The target is the nicotinamide-nucleotide amidohydrolase PncC from Microbulbifer.

Target sequence: MVDHGEITMLAQKLGEELGKRHWFATSAESCTGGAIAAAITTISGASNWFDGSIVSYADRIKHSVLGVDVKDLKQFGAVSEPVARQMACGVLAMMDANLSVAVSGIAGPNGGTEEKPVGTVWIAWAHAEGQEPVQIDARCFHFQGDRATVQAQAVVEAIKGMLAILDDHPV

Starting minibinder sequence: MEDKIEAYEKAIERLEVLQKLLEDSNPEVAARIERYIERGRESLKSLKENGEVDEYVVRLRVIFRNWAITYFGEEALEALEQ

Backbone model:
Amino acid sequence: MVDHGEITMLAQKLGEELGKRHWFATSAESCTGGAIAAAITTISGASNWFDGSIVSYADRIKHSVLGVDVKDLKQFGAVSEPVARQMACGVLAMMDANLSVAVSGIAGPNGGTEEKPVGTVWIAWAHAEGQEPVQIDARCFHFQGDRATVQAQAVVEAIKGMLAILDDHPV
Amino acid sequence: MEDKIEAYEKAIERLEVLQKLLEDSNPEVAARIERYIERGRESLKSLKENGEVDEYVVRLRVIFRNWAITYFGEEALEALEQ
Repeated sequence: MVDHGEITMLAQKLGEELGKRHWFATSAESCTGGAIAAAITTISGASNWFDGSIVSYADRIKHSVLGVDVKDLKQFGAVSEPVARQMACGVLAMMDANLSVAVSGIAGPNGGTEEKPVGTVWIAWAHAEGQEPVQIDARCFHFQGDRATVQAQAVVEAIKGMLAILDDHPV
Repeated sequence: MEDKIEAYEKAIERLEVLQKLLEDSNPEVAARIERYIERGRESLKSLKENGEVDEYVVRLRVIFRNWAITYFGEEALEALEQ
């Protein structure tokens, strides 16, 4: 099981690094169900670097709120690189943020396929300042464990990826 | 490729309409829209000239929908999308 102390420590560091840069972060969450936002909001003063998140659980919400292309949802499915990248880009725009993370995956116990087994999670990170072009990276993870453990691991990796982007943008 | 180009062209056109509707009443917002259009045109140029696909069109779609609703209401959205 993922250590809740680790998540809190990562969220605390995230807030410190965002504060130094006057950056805001946000998230678009599917399989994590809002757990990234929950981790963030345990940190005192988070309103100085976090305004909100979108829980885009249904495909309809991914399209209508985050602007994910309906053809890509049909062709690649919600748990895919193109959809995760678009979710990250969309929530970055929706929240007028500098940094975003998107998570779309199969936490289980059901929903897996041979090609995308339970524990398959796409995570994408996007960043931009103002209206500049968006820089986006994405990774596919294959987490082990039950639903809660898959979700917790996704939260850890989402925050770590945001921290890695901040490391590439020194104050 | 042709579908991606059309998506950009439509998103930019919608933002141009929104920019004109807001330029007198909300000039700061209109100026932000103009910068989005400019960046969108750069992405479209790269797509047409180099085949470089990016996700910036998603940003344009989200911004259009969000600000169209904010300033004109959800029922105006259908008209503005034509």

All structures and binding outcomes described here came from a predictive model, and none was measured.

## Round 1: Positions 36, 39 and 59

The starting design served as the first template, and Tyr36His/Arg39Leu/Arg59Asn made its predicted binding much weaker. In the binder's second helix, Tyr36 and Arg39 had rested against target Gln131 and Pro133, respectively. Arg59, in the third helix, had lain against target Ala93 and Val134 and hydrogen-bonded to the backbone of Gly130 and Glu132. The variant could not be placed reliably, perhaps because three contacts with one target loop were disturbed together.

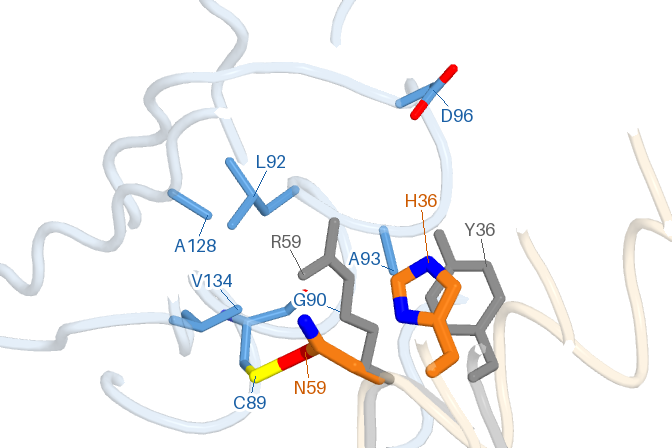
Arg59Asn and Tyr36His near target Ala93, Asp96 and Val134, with old side chains in gray, new ones in orange and target residues in blue. In every panel, a dashed line is a polar contact in that particular model; the discussion ignores those that don't recur across predictions.

## Round 2: Positions 14, 56 and 72

Arg14Gln/Tyr56Phe/Phe72Tyr was computed to be highly unfavorable. Of these binder residues, only Tyr56 had made steady contact, packing against target Pro133 and Val134 and hydrogen-bonding to the Gln131 backbone. Phenylalanine lacks the hydroxyl for that bond, which may explain why no dependable complex emerged, although the other changes could have contributed.

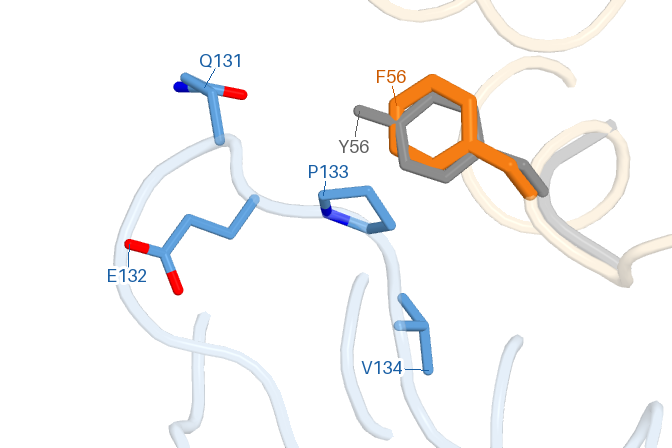
Tyr56Phe beside target Gln131, Glu132, Pro133 and Val134.

## Round 3: Positions 35, 55 and 58

The predicted effect of Arg35Phe/Glu55Ile/Val58Glu was strongly negative. Binder Arg35 had hydrogen-bonded to target Gln131, Glu55 had formed a salt bridge with target Arg85, and Val58 had sat against target Gly67 and Gln86. The changes removed two polar groups and put a charge at a packing position, any of which might account for the variant's uncertain placement.

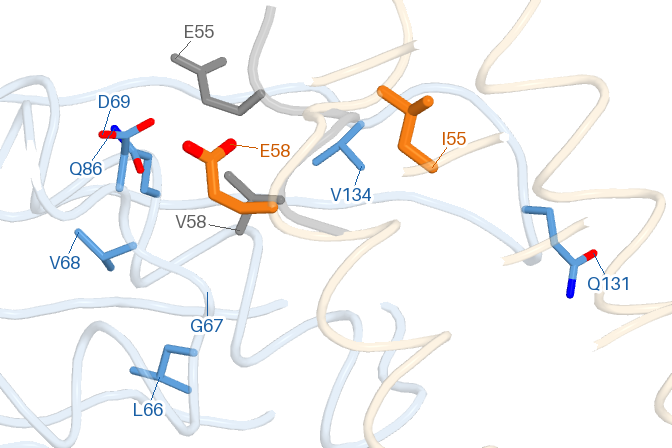
Glu55Ile and Val58Glu, overlaid on the template's pose, with target Gly67, Gln86 and Val134.

## Round 4: Positions 32, 39 and 61

With Arg32Lys/Arg39His/Arg61Ser, the design was far less likely to bind, by the model. The three binder arginines had supplied, in order, a salt bridge to target Asp96, packing against Pro133 and a hydrogen bond to the Gly67 backbone. Their shorter replacements yielded no trustworthy binding geometry, possibly because some could not reach these partners.

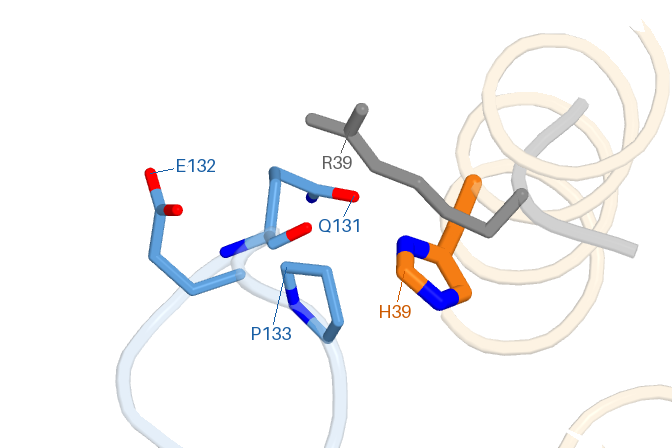
Arg39His next to target Gln131, Glu132 and Pro133.

## Round 5: Position 11

Ala11Gln was predicted to impair binding. Ala11, in the binder's first helix, had no consistent contact with the target, yet the variant lacked a well-defined bound position. The contacts did not explain this result.

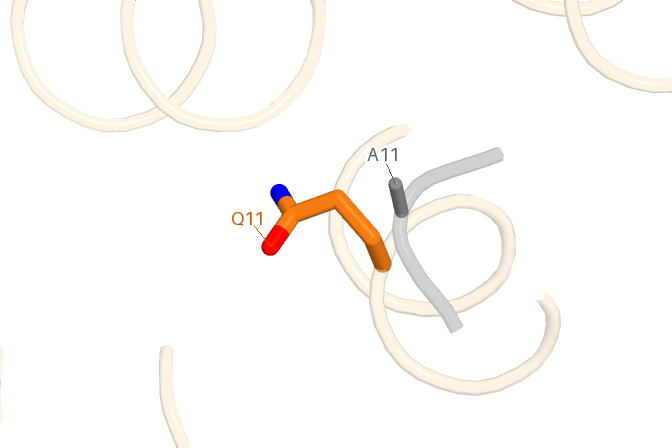
Ala11Gln, with no target residue close enough to be drawn.

## Round 6: Positions 32, 55 and 62

Predicted binding was much weaker after Arg32His/Glu55Met/Val62Ile. Binder Arg32 and Glu55 had paired with target Asp96 and Arg85, while Val62 had nestled among target Leu66, Gly90, Ala93 and Met94. No reliable complex was obtained. Lost charge pairing and crowding by the larger isoleucine were both plausible causes.

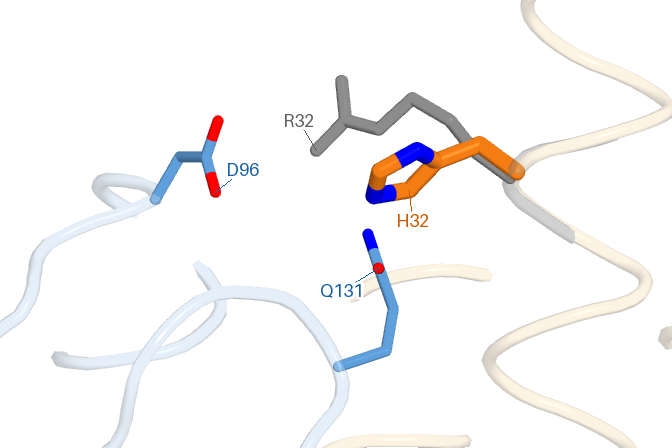
Arg32His, overlaid on the template's pose, with target Asp96 and Gln131.

## Round 7: Positions 32 and 67

Arg32Lys/Trp67Lys was computed to be favorable, and the variant became the template. Binder Lys32 kept the salt bridge to target Asp96 and added packing against Gln131. Neither tryptophan nor lysine at binder position 67 touched the target steadily, but the two effects could not be separated. Lysine's acceptance at 32 suggested that the other changes had caused the trouble in round 4.

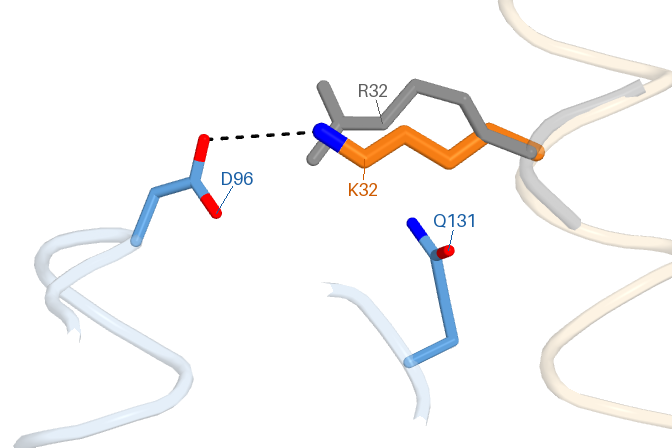
Arg32Lys with target Asp96 and Gln131.

## Round 8: Positions 32 and 56

Lys32His/Tyr56Ala had a large negative predicted effect. Histidine, being mostly neutral, was probably a poor substitute for lysine opposite target Asp96. Alanine could reproduce neither the tyrosine's hydrogen bond to the target Gln131 backbone nor its ring packing against Pro133. The model found no convincing arrangement for the two proteins.

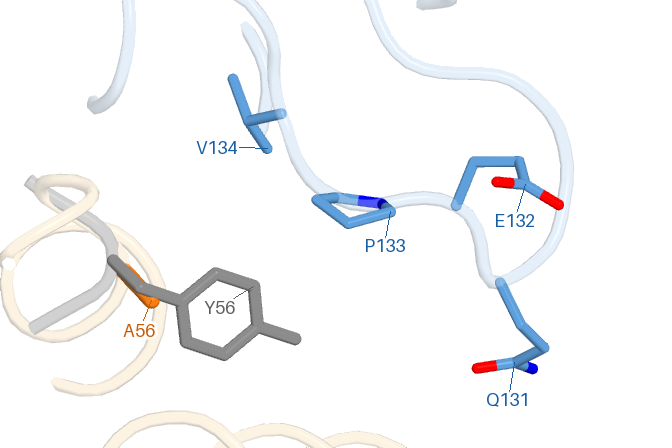
Tyr56Ala beside target Gln131, Glu132, Pro133 and Val134.

## Round 9: Positions 39 and 58

Arg39Met/Val58Ser was predicted to impair binding severely. In this template, binder Arg39 had formed a salt bridge with target Glu132, and Val58 had fitted against target Gly67, Gln86 and Cys89. Methionine removed the charge and serine offered less nonpolar surface, so either could have left the binder without a settled position.

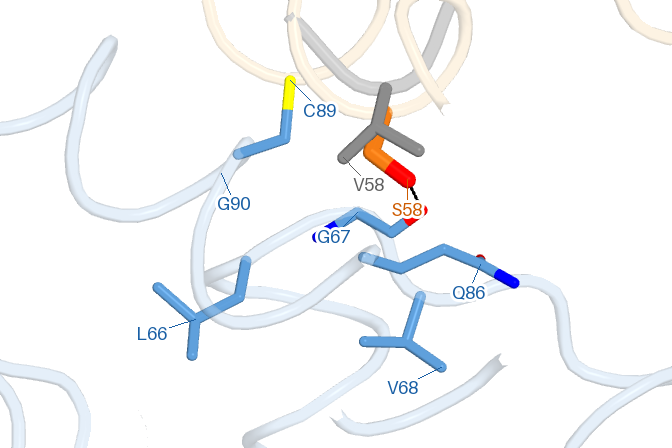
Val58Ser among target Gly67, Gln86 and Cys89.

## Round 10: Position 3

Asp3Asn made the design less likely to bind, by the model. Asp3, in the binder's first helix, had formed a salt bridge with target Lys71, which asparagine only grazed. Since the two side chains are similar in size, the lost charge was the likely cause. A new contact between binder Glu55 and target Gln86 did not compensate.

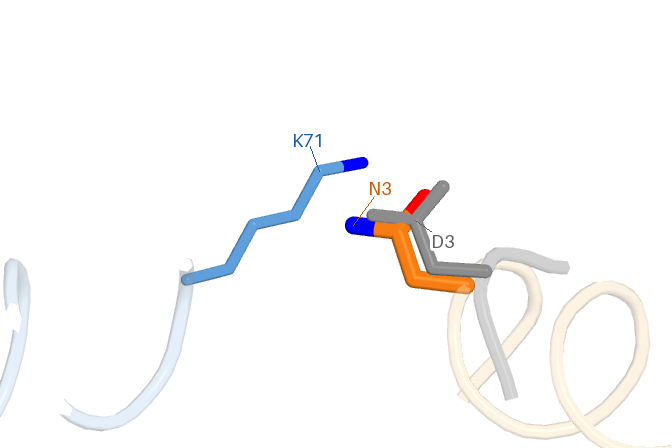
Asp3Asn with target Lys71.

## Round 11: Positions 55 and 62

Glu55Met/Val62Ile was computed to be very unfavorable, and the bound geometry was again uncertain. These two changes from round 6 thus did harm without Arg32His. Methionine could not pair with the charge of target Arg85, and isoleucine may have been too bulky against target Gly90 and Ala93, but neither was tested alone.

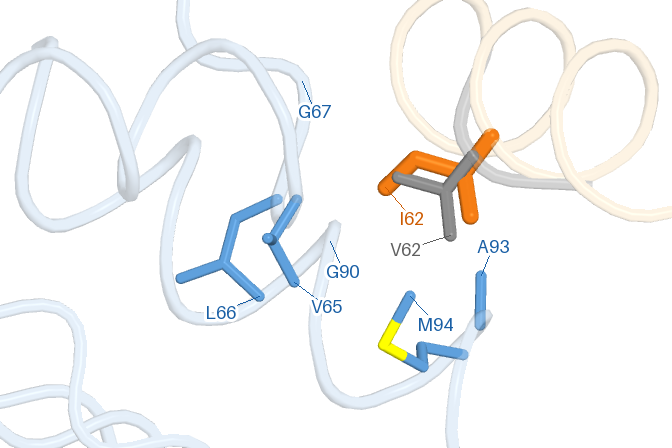
Val62Ile among target Leu66, Gly90, Ala93 and Met94.

## Round 12: Positions 56, 62 and 65

Tyr56Pro/Val62Leu/Arg65Ala left predicted binding far weaker. It removed the binder side chains that had hydrogen-bonded to the backbone of target Gln131 and Ser64, and enlarged the one facing target Gly90. Proline may also have distorted the binder's third helix. Without a credible complex, these explanations could not be distinguished.

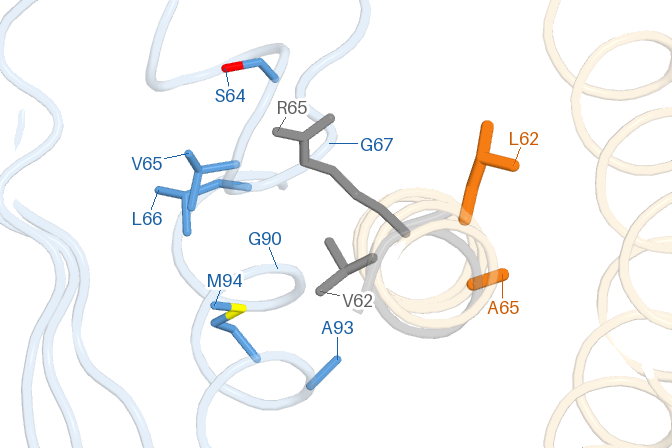
Val62Leu and Arg65Ala, overlaid on the template's pose, with target Ser64, Leu66, Gly90 and Met94.

## Round 13: Position 66

The predicted effect of Asn66Lys was positive, and the change was carried forward. Asn66, in the binder's third helix, had only brushed target Met94. Lysine packed against that residue, hydrogen-bonded to the backbone of target Ala93 and Met94, and formed a salt bridge with Asp96. Its length and charge probably suited the end of this target helix, where backbone carbonyls lay near an acidic side chain.

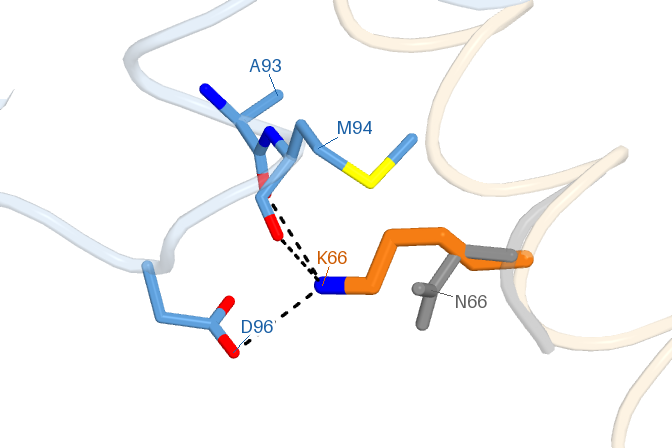
Asn66Lys with target Ala93, Met94 and Asp96.

## Round 14: Positions 42, 56 and 59

Glu42Arg/Tyr56Gly/Arg59Met was predicted to improve binding and gave the next template. Binder Glu42 had made no steady contact, whereas Arg42 hydrogen-bonded to target Gln131, packed against it and Pro133, and paired with Glu132. Binder Gly56 gave up the tyrosine's hold on that loop and only skimmed the target. Met59 lost the arginine's bond to target Gly130 but packed against Cys89, Leu92, Ala93 and Val134, a largely nonpolar patch.

Elsewhere, binder Lys32 regained a salt bridge to target Asp96, and Arg35 and Glu38 replaced Tyr36 against target Gln131. Binder Asp3 and Glu55 lost contact with target Lys71 and Cys89, respectively. Earlier variants altering 56 or 59 had fared badly, so Arg42 may have freed those positions by taking over the loop contacts.

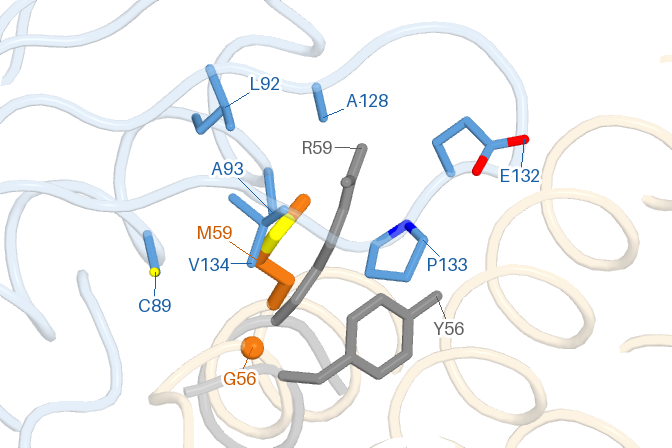
Arg59Met and Tyr56Gly near target Cys89, Leu92, Ala93, Pro133 and Val134.

## Round 15: Positions 11, 54 and 63

Ala11Gln/Asp54Asn/Ile63Ala made predicted binding stronger, and all three changes were kept. Before and after, binder residue 11 had no steady contact, 54 lightly touched target Val134 and Ile136, and 63 grazed target Ala93.

The differences lay elsewhere. Binder Arg35 moved from target Gln131 to Gly130, and Tyr36 gained a hydrogen bond to target Asp96. Binder Arg39 exchanged a bond to the target Glu132 backbone for packing against Ala128, and Met59 left target Leu92. A small shift of the binder was possible, but the contacts did not explain why Ala11Gln, unfavorable alone, was tolerated here.

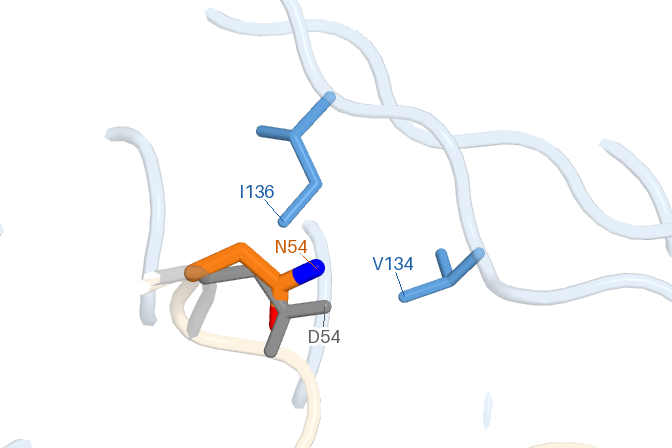
Asp54Asn with target Val134 and Ile136.

## The resulting design

Round 15 gave the best design, which the model rated far more likely to bind than the start.

Final sequence: MEDKIEAYEKQIERLEVLQKLLEDSNPEVAAKIERYIERGRRSLKSLKENGEVNEGVVMLRVAFRKKAITYFGEEALEALEQ

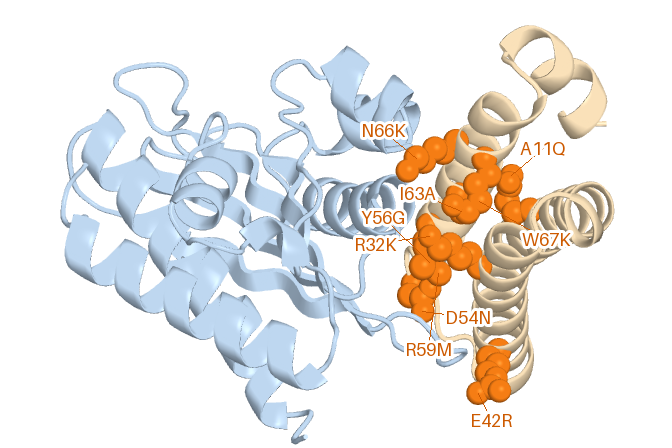
The whole final complex, with the target in pale blue, the binder in pale orange and side chains that differ from the start as orange spheres.

The predictions favored a nonpolar center on the binder's third helix: Val58 against target Gly67, Gln86 and Cys89, Met59 against Cys89, Ala93 and Val134, and Val62 among Leu66, Gly90, Ala93 and Met94. Around it they favored complementary charges, with binder Glu55 opposite target Arg85, Arg42 opposite Glu132, and Lys32 and Lys67 opposite Asp96. Long basic side chains also suited the target backbone, where binder Arg39, Arg61 and Lys66 bonded to Gly130, Gly67 and Met94, respectively. Only Lys66 had its predicted benefit shown in isolation.

The predictions argued against neutralizing binder Asp3 while it paired with target Lys71. On the less certain evidence of combined changes, they also disfavored removing the charge at binder positions 32, 39 or 55, making 58 polar, or enlarging 62. Replacing Tyr56 or Arg59 was favored only when Arg42 was present to hold the target loop from Gln131 to Pro133.